Student: How does a binder grip a surface where exposed backbone and a few hydrophobic side chains lie among many charges? That is the problem for this 85-residue minibinder against a bacterial DUF4194 domain-containing protein.

The target sequence is: MEFINPNIAVYAKAAVKLLQGPVFEDQKELWEEINKYHVELTRYFEKIAVNVIIDNRDGYAYLKQIELDDSGLTIGLIRRIPLSYDLTLVCVLLREWLLEFESNDVETTNLYITVKQFRDRLEMFFKEKTNELKFIKELNKHLDACEKMGFLKIVNKQSSNSDDDLYEVKRIIKARITNDELTRFKQLLEDELKSV

The starting binder is: PRPFLIYLGDGGFLLVRKSPGSDTFTVTTRDSNGKIEKIELAEDELDDFVRDFLREKMGFYTDEDEEILEEILEDLRETVERMKQ

Predicted starting complex, target first:
């Protein structure tokens, strides 16, 4: 099928979808298009100081700002992910859970958790119960935010009980929140708990 | 009560705590190079400061981005109210 405007690149859809967020290998047609046009996409985005990152092992692709100098300066086109206190805690827990899963030498492709499993793990993590009801009330909001960022994917949504909702934990969370950043954030959380 | 916190993926953060013995708030920021700055702000100065900080760091350019920013500021206001109690 030919485009009406012949000046539109054959990879235009892939470029736009990458600008909208990460692309995963289960989006089969888009994934094949990104891999087919990887060189062209790389050239296109490099002109505006953006790298295309493709991880075929873990099955994801996303855009990352190119640092303009050794101070870490970027143009700022690609959105950073802001993490609130609660959302950061959720991301820390998800990342730790994923590391545990991967360390067990289990040959599975993906980690799946229910909202109930996640809540139970949070309850074991929290030492203080004063804000637990508010955090639990907002838990689905935090999980929705993780899904919008590409860290979770809803697999099965239960209409009668949201605690049975099933999420896949996406491995891209390890690329977007590095071990160094996780360690620094854990230190920040630990210091805040002691200051009370 | 717990503080208000926004963590950025490059090691930067913004933290708001109520100042002891005062009606002001201590706002601590860290940039991606690890430089820490602290400033004392009145409650009615927090929204603008946090808004400016996030706009600089997130590059807000769309109506969707503005909606996300407003959700963050609402969380700030709720957290600040809990700090006052």
């Amino acid at each position: 099928m030919e485009f009406i405007n012949p000046n539109i690149a054959v990879y235009a859809k892939a470029a736009v979808k990458l600008l909208q967020g990460p692309v995963f290998e289960d989006q089969k047609e888009l994934w094949e298009e990104i891999n087919k046009y990887h060189v062209e996409l790389t050239r296109y985005f490099e002109k505006i100081a953006v790298n295309v990152i493709i991880d075929n092992r873990d099955g994801y692709a996303y855009l990352k700002q190119i640092e303009l100098d050794d101070s870490g300066l970027t143009i700022g086109l690609i959105r950073r992910i802001p993490l609130s206190y609660d959302l950061t805690l959720v991301c820390v827990l998800l990342r730790e859970w994923l590391l545990e899963f991967e360390s067990n030498d289990v040959e599975t492709t993906n980690l799946y958790i229910t909202v109930k499993q996640f809540r139970d793990r949070l309850e074991m993590f929290f030492k203080e119960k004063t804000n637990e009801l508010k955090f639990i009330k907002e838990l689905n909001k935090h999980l929705d935010a993780c899904e919008k960022m590409g860290f979770l994917k809803i697999v099965n949504k239960q209409s009668s009980n949201s605690d049975d909702d099933l999420y896949e934990v996406k491995r891209i969370i390890k690329a977007r929140i590095t071990n160094d950043e996780l360690t620094r954030f854990k230190q920040l959380l630990e210091d805040e708990l002691k200051s009370v | 009560p717990r503080p208000f916190l926004i963590y950025l993926g490059d090691g930067g953060f913004l933290l708001v705590r109520k100042s002891p013995g005062s009606d002001t708030f201590t706002v601590t920021t860290r940039d991606s190079n690890g430089k820490i700055e602290k400033i004392e702000l009145a409650e009615d100065e927090l929204d603008d400061f946090v808004r400016d900080f996030l706009r600089e760091k997130m590059g807000f350019y769309t109506d969707e981005d503005e909606e996300i920013l407003e959700e963050i500021l609402e969380d700030l206001r709720e957290t600040v109210e809990r700090m006052k109690q």

Tutor: It has to bury greasy surface while finding partners for the polar groups it takes out of water. All structures and binding effects here come from a prediction model, not from laboratory measurement.

Student: Binder Arg2 lies against target Tyr85 and forms a salt bridge with Asp86, while binder Arg30 sits near the target's like-charged Arg184. Is the Arg2Glu/Arg30Lys variant a stronger binder?

Tutor: No, it's predicted to be far weaker, and it has no reliable pose. Glu2 would plausibly repel target Asp86, though the two mutations can't be judged separately here.

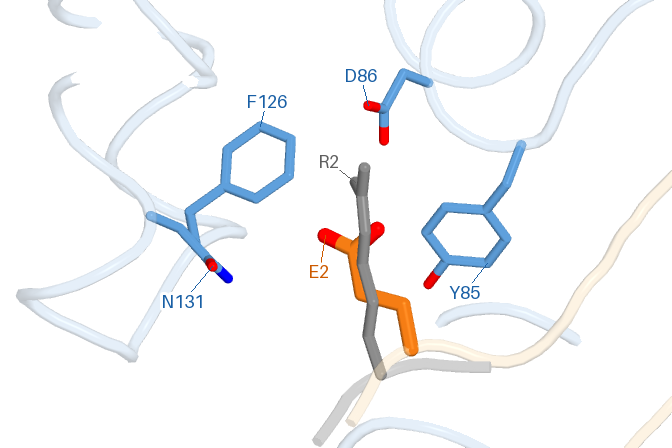
Arg2Glu near target Tyr85 and Asp86, with the old side chain gray, the new one orange and target residues blue. In every panel, a dashed line is a polar contact in that particular model; a bond that most other predictions lack is treated as absent in the text.

Student: Arg2Glu/Arg82Glu pairs that same reversal with one at binder Arg82, close to the target's positive Lys134. Should I expect it to boost binding?

Tutor: No, expect a decline. The binder's placement is uncertain, but any relief of repulsion near Lys134 apparently fails to make up for changing Arg2.

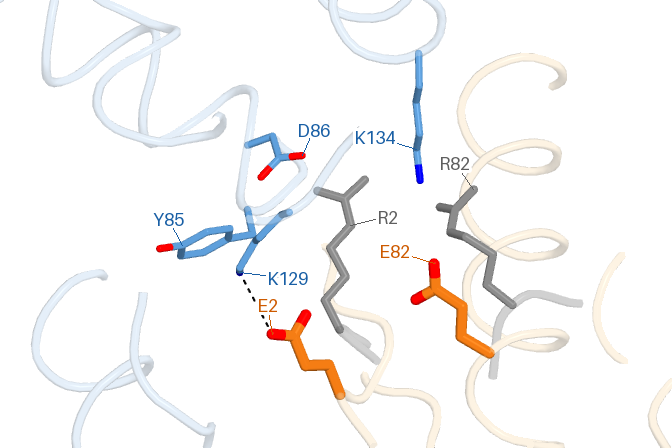
Arg2Glu/Arg82Glu with target Tyr85, Asp86, Lys129 and Lys134.

Student: Binder Asp10 pairs with target Arg80, which binder Lys57 only grazes. Relative to the running best, is Asp10Asn/Lys57Trp tighter or looser?

Tutor: Neither; predicted affinity roughly matches the start, which stays. Asn10 makes a backbone hydrogen bond with target Glu181, and Trp57 rests on Arg80. These contacts may offset the lost salt bridge.

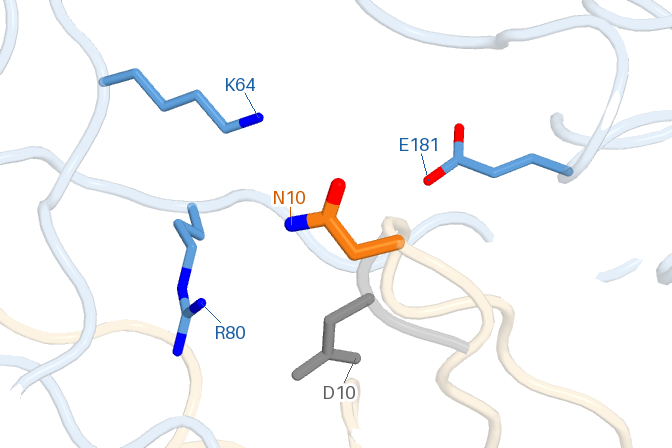
Asp10Asn with target Lys64, Arg80 and Glu181.

Student: Arg2Asn/Asp10Leu removes the binder's charged partners for target Asp86 and Arg80. Does this variant lose affinity?

Tutor: Yes, the model predicts a loss and finds no dependable arrangement. Since the previous variant tolerates losing Asp10, suspicion falls on Arg2, although leucine at position 10 could also contribute.

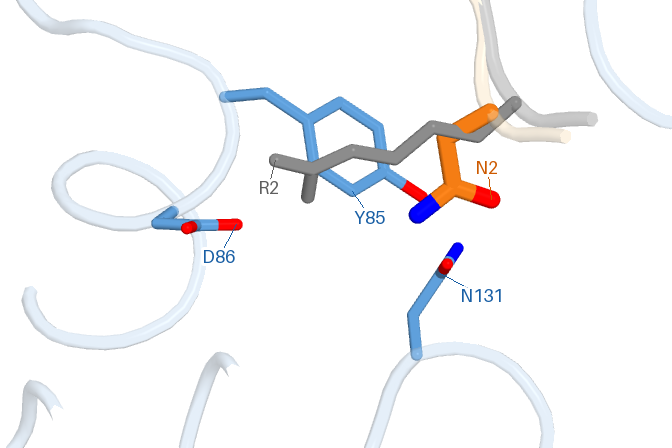
Arg2Asn with target Tyr85, Asp86 and Asn131.

Student: In the binder's first strand, Ile6 touches target Pro82 and Ser84, and Leu8 also meets that proline. Is Ile6Glu/Leu8Tyr a stronger binder?

Tutor: No, it's modelled as weaker, without a trustworthy pose to inspect. Burying a glutamate against proline may be costly, but the tyrosine's share is unknown.

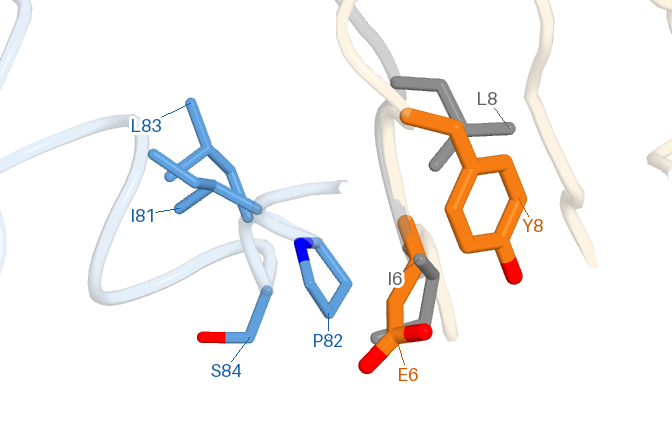
Ile6Glu/Leu8Tyr with target Ile81, Pro82, Leu83 and Ser84.

Student: Asp65, in the binder's second helix, forms a salt bridge with target Arg79. Should I expect Asp65Thr to boost binding?

Tutor: No, expect no real change. Thr65 hardly reaches Arg79, so that bridge seems to add little, as is common when water competes for both charges.

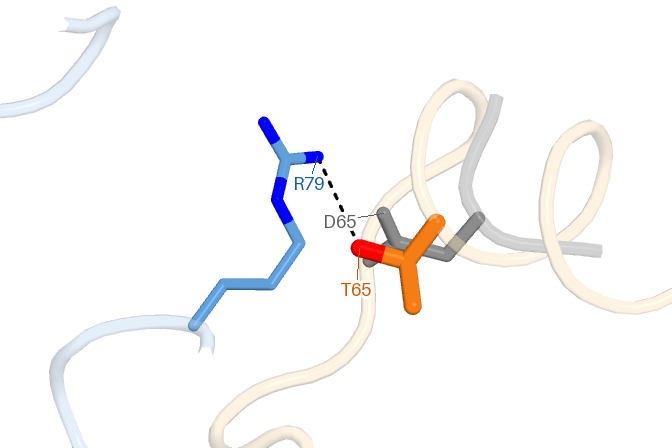
Asp65Thr with target Arg79.

Student: Binder Pro3 sits in a loop against target Tyr85 and Glu192. Is Pro3Asn tighter or looser than the running best?

Tutor: Looser, by prediction, and the complex is no longer well defined. Proline may both supply packing and steady the approach to the first strand, which a flexible, polar asparagine would do poorly.

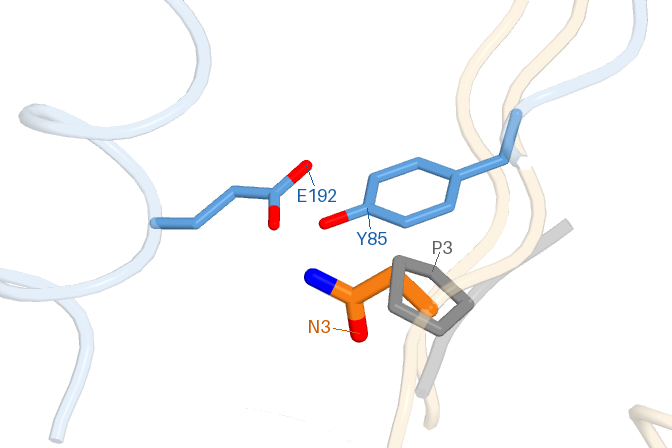
Pro3Asn with target Tyr85 and Glu192.

Student: Leu5, on the binder's first strand, shares a backbone hydrogen bond with target Tyr85 and nestles against Tyr85, Phe185 and Leu188. Does Leu5Tyr lose affinity?

Tutor: No, it makes a large predicted gain and becomes the running best. Tyr5 keeps those contacts, reaches target Thr88 and hydrogen-bonds to Glu181. The ring probably fills the hydrophobic site better while its hydroxyl satisfies the polar rim. Elsewhere, binder Asp10 picks up a salt bridge with target Lys64.

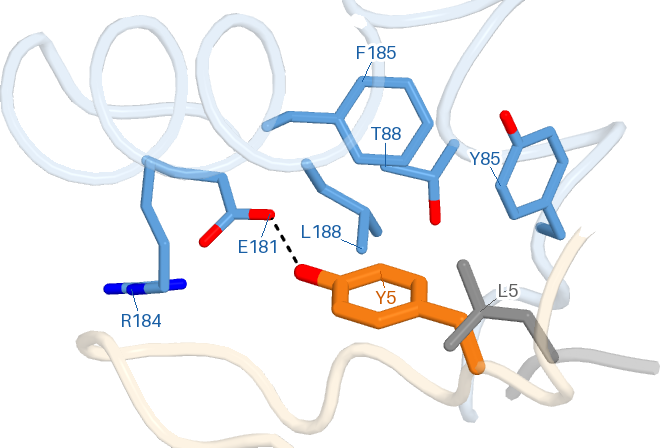
Leu5Tyr with target Tyr85, Thr88, Glu181, Arg184, Phe185 and Leu188.

Student: Asn33, in a binder loop, hydrogen-bonds to the backbone of target Asp70. Is Asn33Lys a stronger binder?

Tutor: No, it's predicted to bind about as well, so the running best is unchanged. Lys33 pairs with target Glu67 and leans on Asp70, perhaps trading one modest polar contact for another.

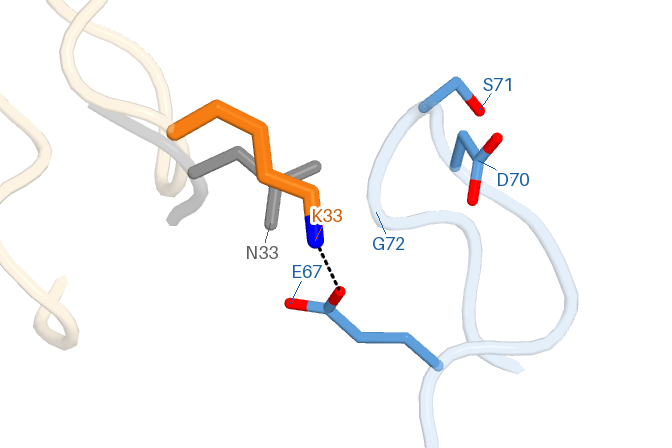
Asn33Lys with target Glu67, Asp70, Ser71 and Gly72.

Student: Lys57, in the binder's first helix, now just brushes target Ser71. Should I expect Lys57Ser to boost binding?

Tutor: No, expect a decline. Ser57 scarcely meets target Arg80, and the local contacts don't explain the drop. It may be indirect, since binder Asp10, Ser32 and Asn33 lose their links to target Lys64, Glu67 and Asp70, respectively.

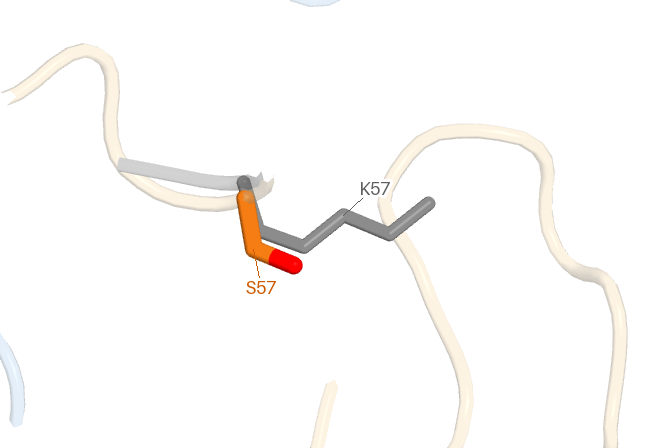
Lys57Ser, with the old binder laid onto the new pose and no target residue near enough to draw.

Student: Binder Leu8 has only glancing contact with target Arg80, Pro82 and Arg176 in the running best. Is Leu8Asp tighter or looser?

Tutor: Neither; computed affinity is about level. Asp8 forms a salt bridge with Arg80, but the cost of stripping water from its carboxylate may cancel the benefit.

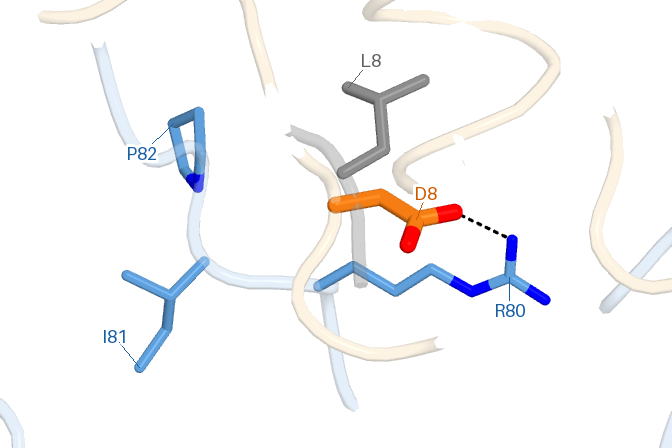
Leu8Asp with target Arg80, Ile81 and Pro82.

Student: Gly11, in a binder loop, makes a backbone hydrogen bond with target Arg184. Does Gly11Tyr lose affinity?

Tutor: No, affinity is preserved in the model. Tyr11 settles against target Thr74 and Arg80, while binder Met58 loses its packing on target Arg80 and Ile81. The contacts seem redistributed without net gain.

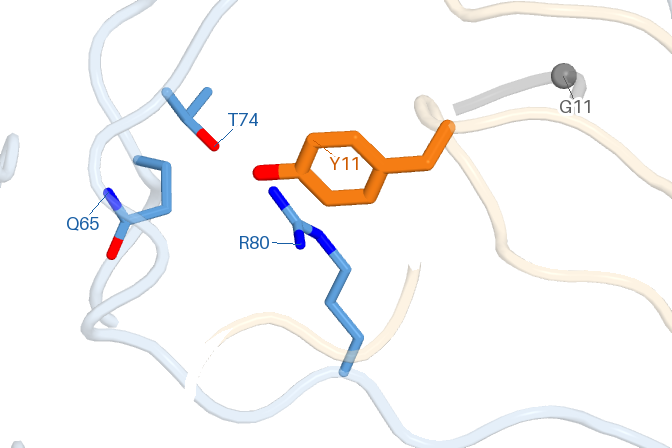
Gly11Tyr with target Gln65, Thr74 and Arg80, the old binder overlaid on the new pose.

Student: Asn33Lys/Ile72Leu changes both the binder's contact with target Asp70 and a second-helix residue resting on target Pro82. Is this variant a stronger binder?

Tutor: Yes, it's predicted to be stronger, and both mutations carry forward. Lys33 forms salt bridges with target Glu67 and Asp70, Leu72 spans target Pro82 and Ser84, and binder Ile68 joins in on that proline. Since Asn33Lys alone is neutral, the gain probably involves repacking around Leu72, by itself or together with the lysine.

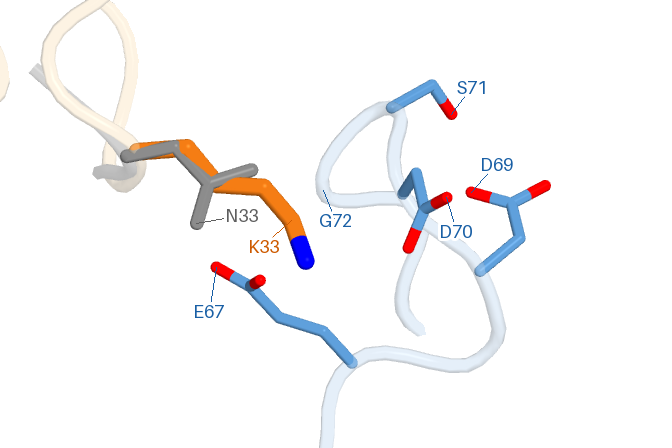
Asn33Lys with target Glu67, Asp69 and Asp70.

Student: Binder Tyr5 now hydrogen-bonds to target Glu181 and Arg184 from its hydrophobic site, and binder Asp10 pairs with target Lys64. Should I expect Tyr5Arg/Asp10Tyr to boost binding?

Tutor: No, expect a steep decline, with no credible pose. Placing a charge among target Tyr85, Phe185 and Leu188 is the likeliest cause, though the mutation at position 10 may add to it.

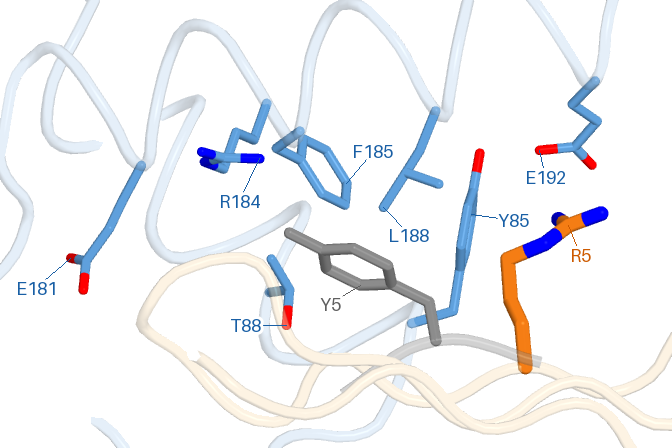
Tyr5Arg with target Tyr85, Glu181, Arg184, Phe185 and Leu188.

Student: Binder Gly59, in a loop, skims target Gly76, and binder Glu78, in the second helix, pairs with target Lys134. Is Gly59Asn/Glu78Tyr tighter or looser than the running best?

Tutor: Neither; modelled affinity is much the same. Asn59 fits against Gly76, while Tyr78 keeps only faint contact with Lys134. Either that salt bridge matters little, or the gains and losses balance.

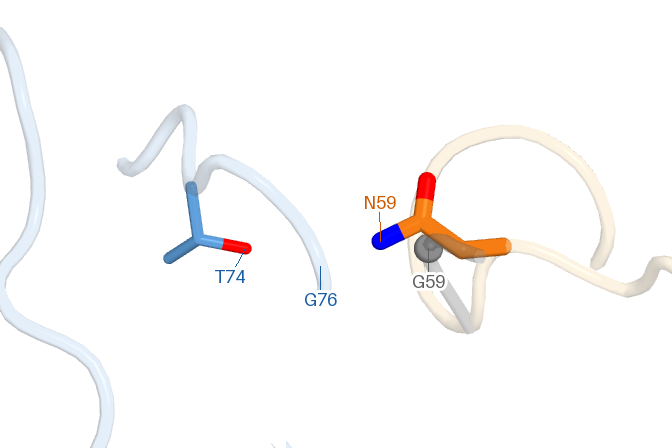
Gly59Asn with target Thr74 and Gly76.

Student: Phe13, on the binder's second strand, lies against target Arg184, and Arg30, on its third, puts a like charge nearby. Does Phe13Tyr/Arg30Lys lose affinity?

Tutor: No, predicted affinity holds. Tyr13 packs much as before, and Lys30 has no lasting contact with the target, so the repulsion is probably minor. This also points toward Arg2Glu as the main liability in Arg2Glu/Arg30Lys, although the background differs.

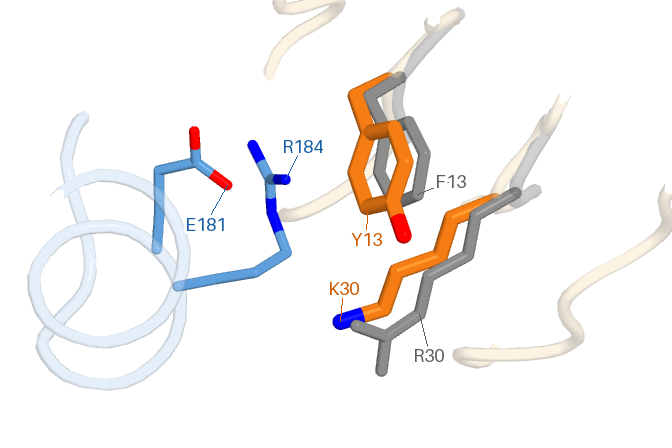
Phe13Tyr/Arg30Lys with target Glu181 and Arg184.

Student: Gly12, on the binder's second strand, has no consistent target contact, while Leu54, in its first helix, touches target Pro82. Is Gly12Ile/Leu54Phe a stronger binder?

Tutor: Yes, stronger in the prediction, and it becomes the running best. Phe54 covers Pro82 as binder Ile6 and Leu72 withdraw from it. Ile12 only grazes target Arg80, but binder Lys57 and Met58 now engage that arginine. Aromatic rings suit proline and isoleucine favors strands, so either mutation could be responsible.

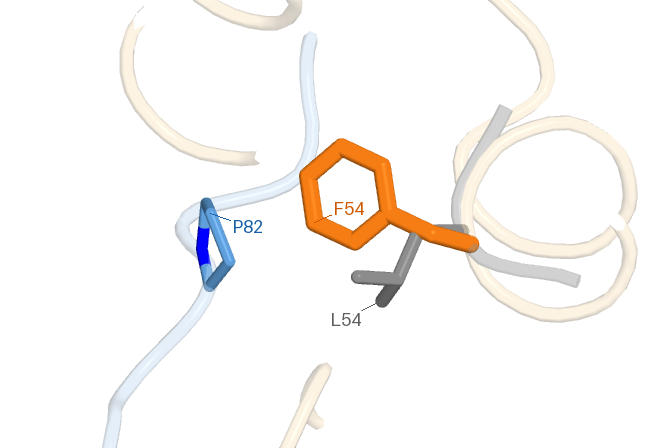
Leu54Phe with target Pro82.

Student: Binder Leu8 now touches target Pro82 and makes backbone hydrogen bonds with Arg80 and Arg176. Ile36, on the binder's fourth strand, has no regular target partner. Should I expect Leu8Phe/Ile36Glu to boost binding?

Tutor: No, expect little change, and neither mutation is kept. Phe8 still meets Pro82, though without those hydrogen bonds, and Glu36 stays out of the interface. Position 8 appears fairly tolerant, given that it also accepts aspartate.

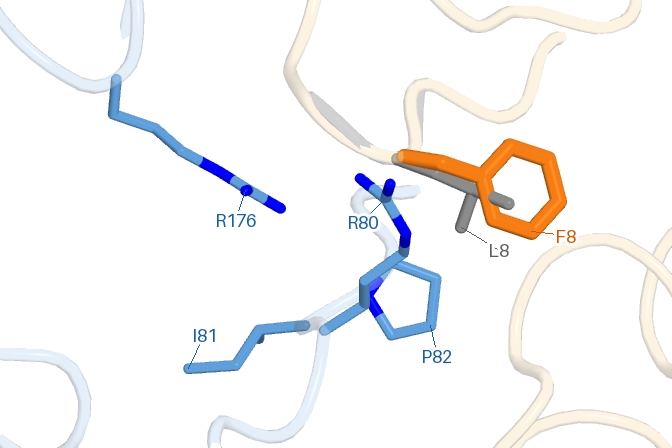
Leu8Phe with target Arg80, Ile81, Pro82 and Arg176.

Student: Which design comes out best overall?

Tutor: The one carrying Leu5Tyr/Gly12Ile/Asn33Lys/Leu54Phe/Ile72Leu. It is predicted to bind far better than the start, with a confidently modelled interface.

Its sequence is: PRPFYIYLGDGIFLLVRKSPGSDTFTVTTRDSKGKIEKIELAEDELDDFVRDFFREKMGFYTDEDEEILEELLEDLRETVERMKQ

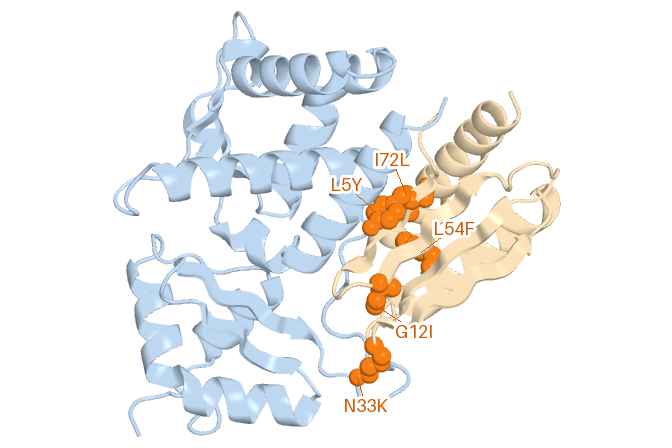
The final complex, with the target pale blue, the binder pale orange and side chains that differ from the start as orange spheres.

Student: So what does this target want from a binder?

Tutor: The predictions favor a first strand whose positions 5 and 7 pair with the backbone of target Tyr85 and Leu83. Tyrosine at position 5 is the clearest single gain, offering a ring to target Tyr85, Phe185 and Leu188 and a hydroxyl to the polar edge. Just ahead of the strand, they favor keeping binder Pro3 for packing and Arg2 opposite target Asp86.

They also favor hydrophobic cover around target Pro82 and Ser84, supplied by binder Phe54, Met58, Ile68 and Leu72. The support for Phe54 comes only together with Ile12, and that for Leu72 with Lys33, which faces the target's acidic loop.

Student: And what should a design avoid?

Tutor: The predictions argue against asparagine at binder position 3 and serine at 57. From paired mutations, they also caution against an acidic or neutral replacement for Arg2 and against charges at positions 5 and 6. Adding or removing a lone salt bridge at positions 8, 33 or 65 changes little, so the predictions favor attending first to the paired strand and the packing around it.